Mutating a nanobody against the response regulator MtrA

The target is the DNA-binding response regulator MtrA from Pseudomonadota; the sequence used may be only one domain of it.

Target sequence: MREPPAMPRSHRQRVKTILVVDDELASAEVLSLILEEEGYRTFCAANGQQGLARVRDVRPHLVVLDYMMPVMNGAEMGAALRASADTRDIRILMNSSLPEDAVRTHFSKYDAFLRKPYNVDVALTLIAKLLNGDQQLR

Starting nanobody, with residues counted straight along the chain, not by an antibody scheme: QVQLQESGGGLVQAGGSLRLSCAASGNISSLRYIGWYRQAPGKEREFVAAILRSGSTVYADSVKGRFTISRDNAKNTVYLQMNSLKPEDTAVYYCASGFFQYWGQGTQVTVSS

Predicted starting complex, target first:
């Protein structure tokens, strides 16, 4: 079982937590490590059912959510997150090999969309905007 | 624009070893990660291993303990050392960056019994 890495930065800054949900678990691990290098705390899940359990445990600020997954796909998990008051405000980045129009037919209440394949730097910029875009000044 | 070129594939007996190379057109130290993927006939492409700019490595469970990914910045090359090869490792191996955005042409690895 994966343990979270040690926190690498200032004690005064709140660390944002990201859950990566993707049935290709090794690929999720790669993205998670890249995100941790950017200063995020990350966790992984292999399908939507495991993803929902992990959301309860770690209370992420953002879910990076693959669409095509066995057991429970990304549309089903996304819908479940939006259905509960406890989770409906969690940011969702849909990450899919399908065109956005096709995904929107099944689930449209996400905050951003990233089509596979993607540029990692574009993904990181988008994630930063989702997590920090509402906090312009302090 | 990044170009990747694999080499080092071939025919090898089960239990043997091969080293694959992935040469990049740009400075590999600027890429956030380089990964190896493989595709056997009639199967979907699957993740094998990756090395991040930091030097951190990730392996698929099926290859842990047998395969080692490494990077040589002076030679602008990522290597996949494959030991204790099994017939199940037979595939075309691709190196990639950018989560499938940039691919090499592939190199065939065939492991005979």
């Amino acid at each position: 079982m994966r343990e979270p890495p040690a926190m690498p930065r200032s004690h005064r800054q709140r660390v944002k937590t990201i859950l990566v949900v993707d049935d290709e678990l090794a690929s999720a691990e790669v993205l998670s490590l890249i995100l941790e290098e950017e200063g995020y705390r990350t966790f992984c899940a292999a399908n939507g059912q495991q993803g929902l359990a992990r959301v309860r445990d770690v209370r992420p600020h953002l879910v990076v959510l693959d669409y095509m997954m066995p057991v429970m796909n990304g549309a089903e998990m996304g819908a479940a997150l939006r259905a509960s008051a406890d989770t409906r405000d969690i940011r969702i980045l849909m990450n899919s090999s399908l065109p956005e129009d096709a995904v929107r037919t099944h689930f449209s209440k996400y905050d951003a969309f990233l089509r596979k394949p993607y540029n990692v730097d574009v993904a990181l910029t988008l994630i930063a905007k989702l997590l920090n875009g509402d906090q312009q000044l302090r | 624009q990044v170009q990747l070129q694999e080499s080092g594939g071939g025919l090898v007996q089960a239990g043997g070893s091969l080293r694959l190379s992935c040469a990049a057109s740009g400075n590999i130290s600027s890429l956030r990660y380089i990964g190896w993927y493989r595709q056997a006939p009639g199967k979907e492409r699957e993740f094998v291993a990756a090395i991040l700019r930091s030097g951190s490595t990730v392996y698929a469970d099926s290859v842990k303990g047998r395969f080692t990914i490494s990077r040589d910045n002076a030679k602008n090359t990522v290597y996949l050392q494959m030991n204790s090869l099994k017939p199940e490792d037979t595939a075309v191996y691709y190196c990639a960056s950018g989560f499938f955005q940039y691919w090499g042409q592939g190199t065939q690895v065939t492991v005979s019994s």

Every structure and every effect on binding described here was computed, the effects being judged from how a structure prediction model rated each interface, and nothing was measured in the laboratory.

1. The first trial was F100E, in CDR3 of the nanobody. Phe100 sat at the edge of the interface, with only a marginal contact to the target's Pro117. Bearing the F100E mutation, the binder was predicted to bind the target more strongly, so Glu100 was carried forward. Glu100 itself touched Pro117 no more than Phe100 had, but the neighboring Gln101 gained a hydrogen bond to the target's Asn119. A charged side chain probably suits this exposed edge better than a large aromatic one with little to pack against.

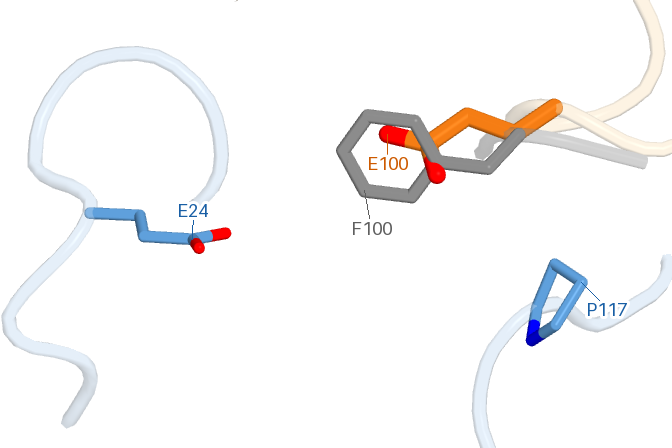
F100E beside the target's Glu24 and Pro117, with the old side chain in gray, the new one in orange and the target's residues in blue. Here and below, any dashes link polar atoms that lie close in one sampled model; the text counts only contacts that most of the models share.

2. The second trial paired S54G in CDR2 with F99E in CDR3. Ser54 made a hydrogen bond to the target's Glu37, while Phe99 packed against Val30, Tyr118 and Val120. It was this pair that was being evaluated, and the resulting binder was modelled as about as tight as the parent sequence, which was therefore kept. Yet the contacts thinned: Gly54 only grazed Glu37, Glu99 had no steady partner, and Gln101 lost its contacts with Asn119. The binder's Tyr33 did gain packing on Ile34. That one gain does not clearly account for the even result, and the two mutations were not separated.

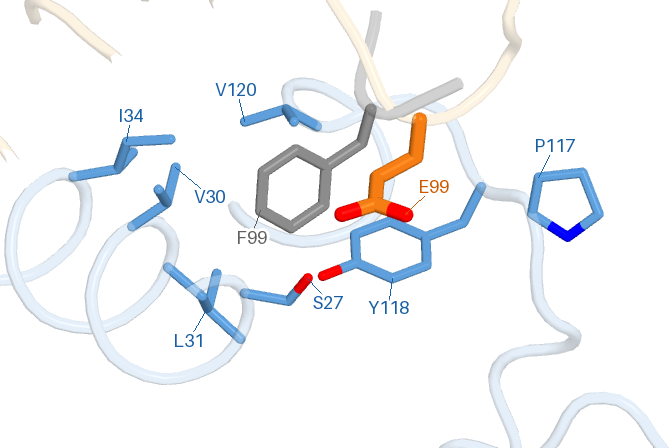
F99E with the target's Ser27, Val30, Leu31, Ile34, Pro117, Tyr118 and Val120.

3. The third trial combined Y33W in CDR1 with L52R in CDR2. Tyr33 packed on the target's Val30, and Leu52 lay against Leu33 and Ile34. Together, Y33W and L52R were expected to weaken binding severely, and the parent sequence stayed in place. The model did not settle on a reliable arrangement, so there are no new contacts to interpret. Putting a positive charge where Leu52 had met two nonpolar residues is a likely cost, but Trp33 may have contributed too.

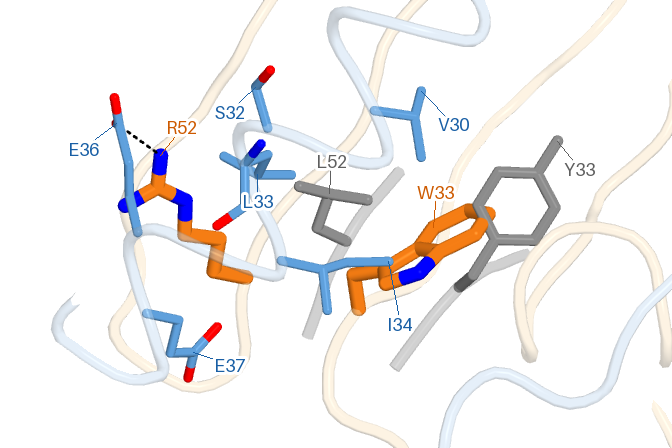
Y33W and L52R with the target's Val30, Ser32, Leu33, Ile34, Glu36 and Glu37.

4. The fourth trial was L52F, which kept position 52 nonpolar but replaced leucine with a larger aromatic residue. The old side chain packed on the target's Leu33 and Ile34. The binding outcome for L52F, with the parent sequence as the point of comparison, was a large predicted loss, and Leu52 was retained. No dependable pose emerged for Phe52. Since its side chain is also nonpolar, greasiness alone seems not to be enough here; the ring may simply be too big.

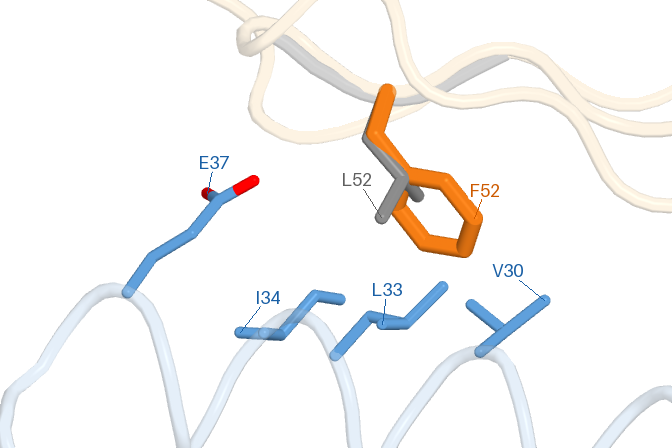
L52F, laid onto the earlier design's pose, with the target's Val30, Leu33, Ile34 and Glu37.

5. The fifth trial was Y33I, exchanging an aromatic residue of CDR1 for a smaller, branched aliphatic one. Tyr33 packed on the target's Val30. The binder with Y33I was predicted to be a comparable hit to the parent sequence, and Tyr33 was kept. Ile33 still packed on Val30 and also reached Ile34. The added nonpolar contact may have been offset by the loss of the aromatic ring.

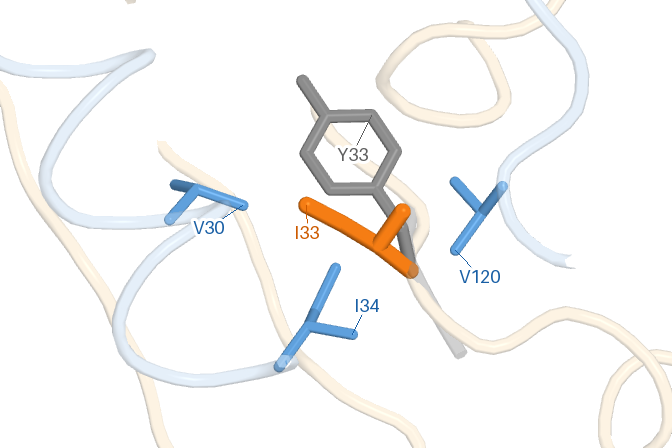
Y33I with the target's Val30, Ile34 and Val120.

6. The sixth trial, E100L, returned to the edge position in CDR3 and replaced the charged Glu100 with a nonpolar residue. Glu100 had only a slight contact with the target's Pro117. Predicted affinity for the target after E100L was reduced, so Glu100 remained. Leu100 touched Pro117 just as lightly, so the direct contacts do not explain the loss. Together with the result for F100E, it suggests that a nonpolar side chain gains little at this edge.

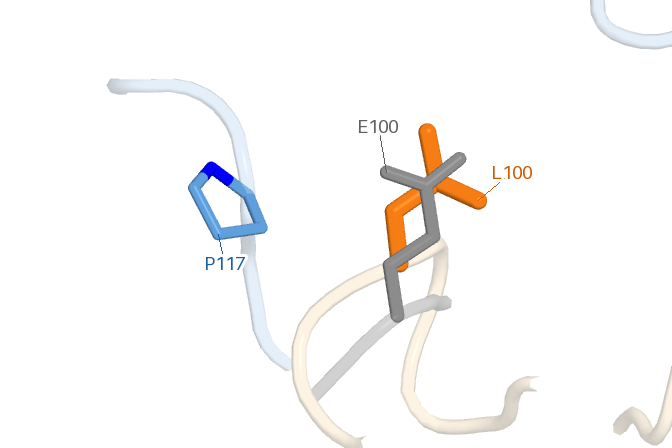
E100L beside the target's Pro117.

7. The seventh trial was R32L in CDR1. Arg32 formed a salt bridge with the target's Glu38 and Asp121, and also packed on Val120 and Leu124. Bearing the R32L mutation, the binder was predicted to bind the target far less strongly, and Arg32 was kept. The model gave no trustworthy placement for Leu32. Leucine can pack against nonpolar neighbors but cannot pair with the two acidic residues, which is the likeliest reason for the drop.

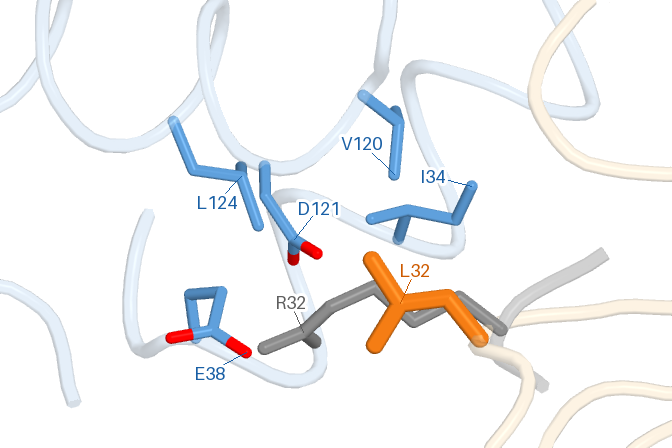
R32L with the target's Ile34, Glu38, Val120, Asp121 and Leu124.

8. The eighth trial, R32F, placed an aromatic residue at the same CDR1 position, where Arg32 combined its salt bridge to the target's Glu38 and Asp121 with packing on Val120 and Leu124. It was R32F that was being evaluated, and the resulting binder was computed to be a much looser one than the parent sequence, which was retained. Again the new contacts could not be read with confidence. Phenylalanine offers more nonpolar surface but no polar group for the acidic residues, so the explanation is probably the same as for leucine.

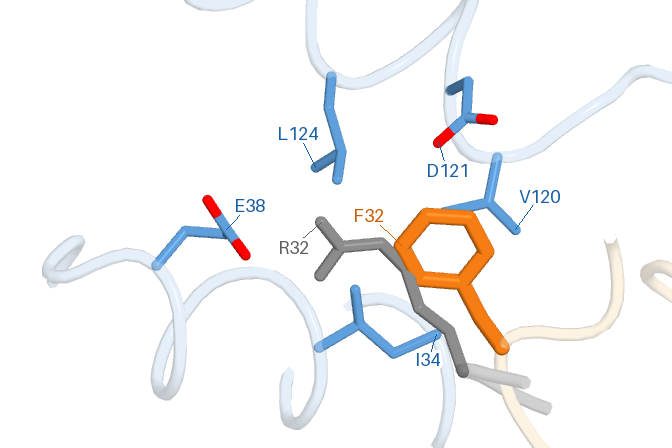
R32F with the target's Ile34, Glu38, Val120, Asp121 and Leu124.

9. The ninth trial joined R32S in CDR1 to L52M in CDR2. Arg32 bridged to the target's Glu38 and Asp121 and packed on Val120 and Leu124; Leu52 packed on Leu33 and Ile34. The pair was expected to weaken binding greatly, and neither mutation was carried forward. The predicted interface was too uncertain to assign contacts to Ser32 or Met52. Serine is polar, but it is short and uncharged, so it probably could not replace arginine. How much Met52 added to the loss is unknown.

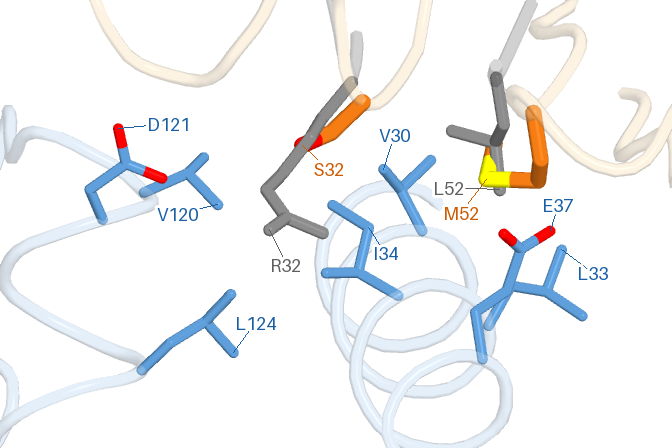
R32S and L52M with the target's Val30, Leu33, Ile34, Glu37, Val120, Asp121 and Leu124.

10. The tenth trial was L52Y, placing a large aromatic side chain with a hydroxyl group in CDR2. The leucine it replaced packed on the target's Leu33 and Ile34. The binding outcome for L52Y, with the parent sequence as the point of comparison, was a large predicted loss, and Leu52 stayed. No firm pose was available for Tyr52. As with L52F, the extra bulk is a reasonable suspect, and the hydroxyl brought no evident rescue.

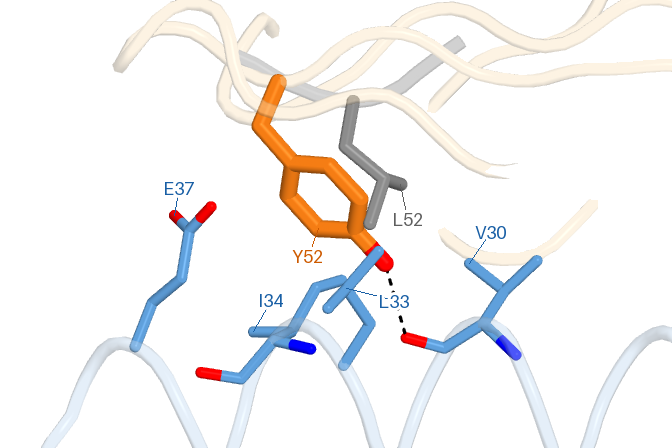
L52Y with the target's Val30, Leu33, Ile34 and Glu37.

11. The eleventh trial coupled R32Y in CDR1 with E100Y in CDR3. Arg32 held the salt bridge to the target's Glu38 and Asp121 and packed on Val120 and Leu124, while Glu100 lightly touched Pro117. The binder with R32Y and E100Y was predicted to be a far weaker hit than the parent sequence, which was kept. Neither tyrosine could be placed reliably. Losing the positive charge at 32 may have hurt, but so may replacing Glu100, and this trial cannot divide the blame.

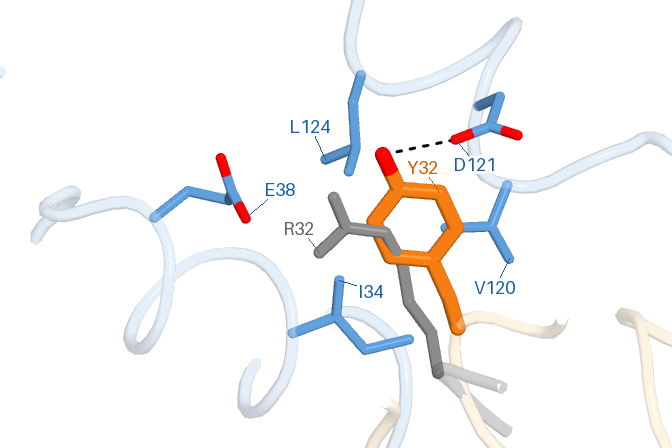
R32Y with the target's Ile34, Glu38, Val120, Asp121 and Leu124.

12. The twelfth trial was Y33F, which removed only the hydroxyl group from the CDR1 tyrosine that packed on the target's Val30. Predicted affinity for the target after Y33F was improved, and Phe33 joined Glu100 in the parent sequence. Phe33 packed on Val30, Ile34 and Val120, although Gln101 lost its hydrogen bond to Asn119. The likely benefit is a fully nonpolar aromatic ring among nonpolar residues, a combination that neither tyrosine nor isoleucine provides.

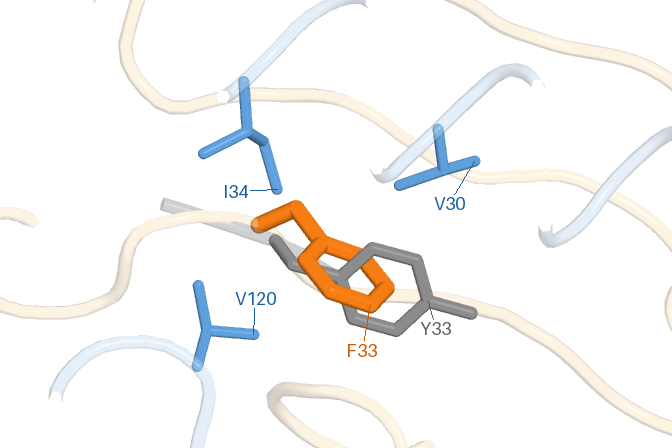
Y33F with the target's Val30, Ile34 and Val120.

13. The thirteenth trial combined R32Y in CDR1 with S56R in CDR2. In the new parent sequence, Arg32 packed on the target's Ile34, Val120 and Leu124 and bridged to Glu38 and Asp121, while Ser56 was barely in reach of Glu37. Bearing R32Y and S56R, the binder was predicted to bind the target more strongly, and both mutations were carried forward. Tyr32 kept the nonpolar packing and made a hydrogen bond to Asp121; Arg56 packed on Leu33 and formed a salt bridge with Glu36. Arg56 may have made up for the positive charge lost at 32, but the two effects were not isolated.

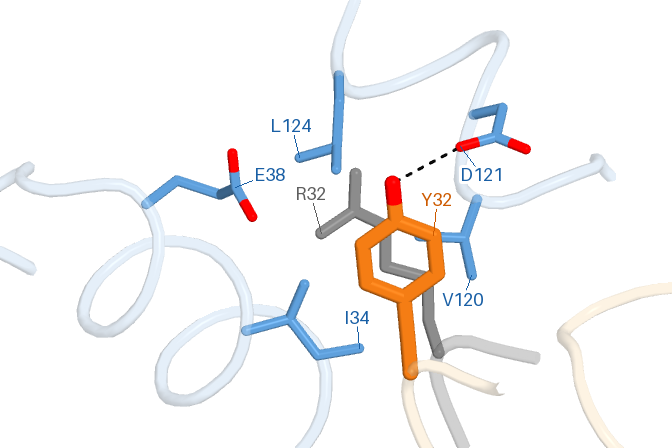
R32Y with the target's Ile34, Glu38, Val120, Asp121 and Leu124.

14. The fourteenth trial paired V58I in CDR2 with F99S in CDR3. Val58 packed on the target's Ala26, Glu29 and Val30. Phe99 packed on Val30, Leu31, Ile34, Tyr118 and Val120, and its backbone was hydrogen-bonded to that of Tyr118. It was this pair that was being evaluated, and the resulting binder was modelled as far looser than the parent sequence, which stayed unchanged. The new contacts were unresolved. Serine is too small to replace phenylalanine's packing, a plausible cause, but F99E with S54G had been neutral and V58I may also have mattered.

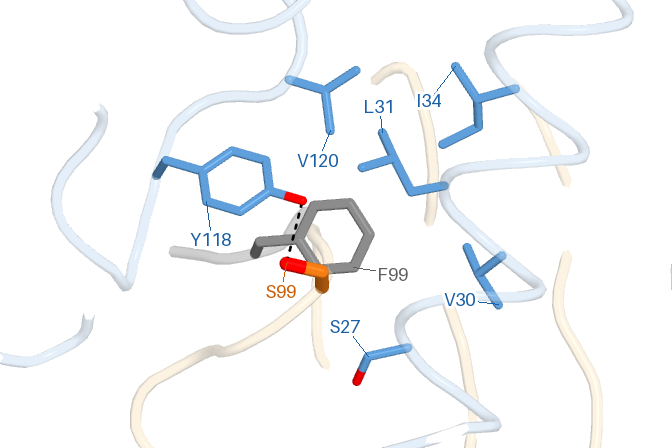
F99S with the target's Ser27, Val30, Leu31, Ile34, Tyr118 and Val120.

15. The fifteenth trial was Q101L in CDR3, where Gln101 packed on the target's Pro117. Q101L was expected to weaken binding, and Gln101 was retained. Leu101 packed on the same proline, so the listed contacts do not explain the loss. Giving up a polar side chain at this position may carry a cost.

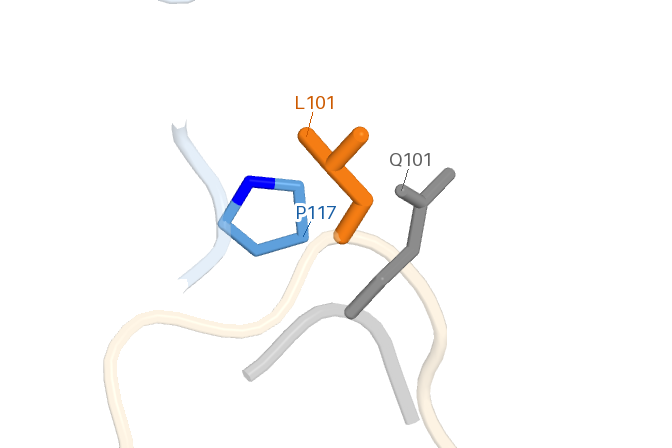
Q101L beside the target's Pro117.

The best design overall carried R32Y, Y33F, S56R and F100E, and was predicted to bind far better than the starting nanobody, with moderate confidence in its interface.

Final nanobody: QVQLQESGGGLVQAGGSLRLSCAASGNISSLYFIGWYRQAPGKEREFVAAILRSGRTVYADSVKGRFTISRDNAKNTVYLQMNSLKPEDTAVYYCASGFEQYWGQGTQVTVSS

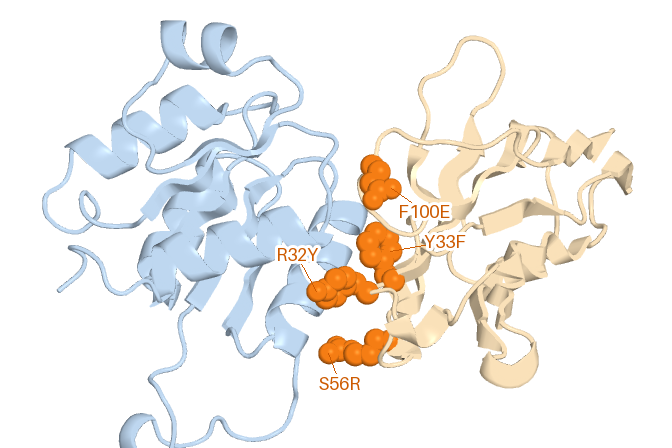
The whole final complex, with the target in pale blue, the binder in pale orange and the side chains that differ from the start as orange spheres.

What this target wants from a binder, as far as the predictions show, is a nonpolar core with polar and charged groups around it. At the core, they favor phenylalanine at 33, facing Val30 and Ile34, and leucine at 52, against Leu33 and Ile34. Phenylalanine and tyrosine at 52 were both predicted to be very costly, and arginine and methionine fared no better in combinations. Phe99 makes the broadest nonpolar contact in the final model, but its replacements gave mixed results, always alongside another mutation, so keeping it is prudent rather than proven.

Around that core, the target's acidic residues reward matching chemistry. Position 32 needs a side chain that can both pack and engage Asp121: arginine served in the early parents, and tyrosine did so in the final design alongside Arg56, which pairs with Glu36. Leucine and phenylalanine at 32 are best avoided, and tyrosine there should not be assumed to work without its partner. At the CDR3 edge, the predictions favor glutamate at 100, which hydrogen-bonds to Asn119 in the final model, and glutamine at 101 over leucine. Adding nonpolar bulk at that edge is not favored.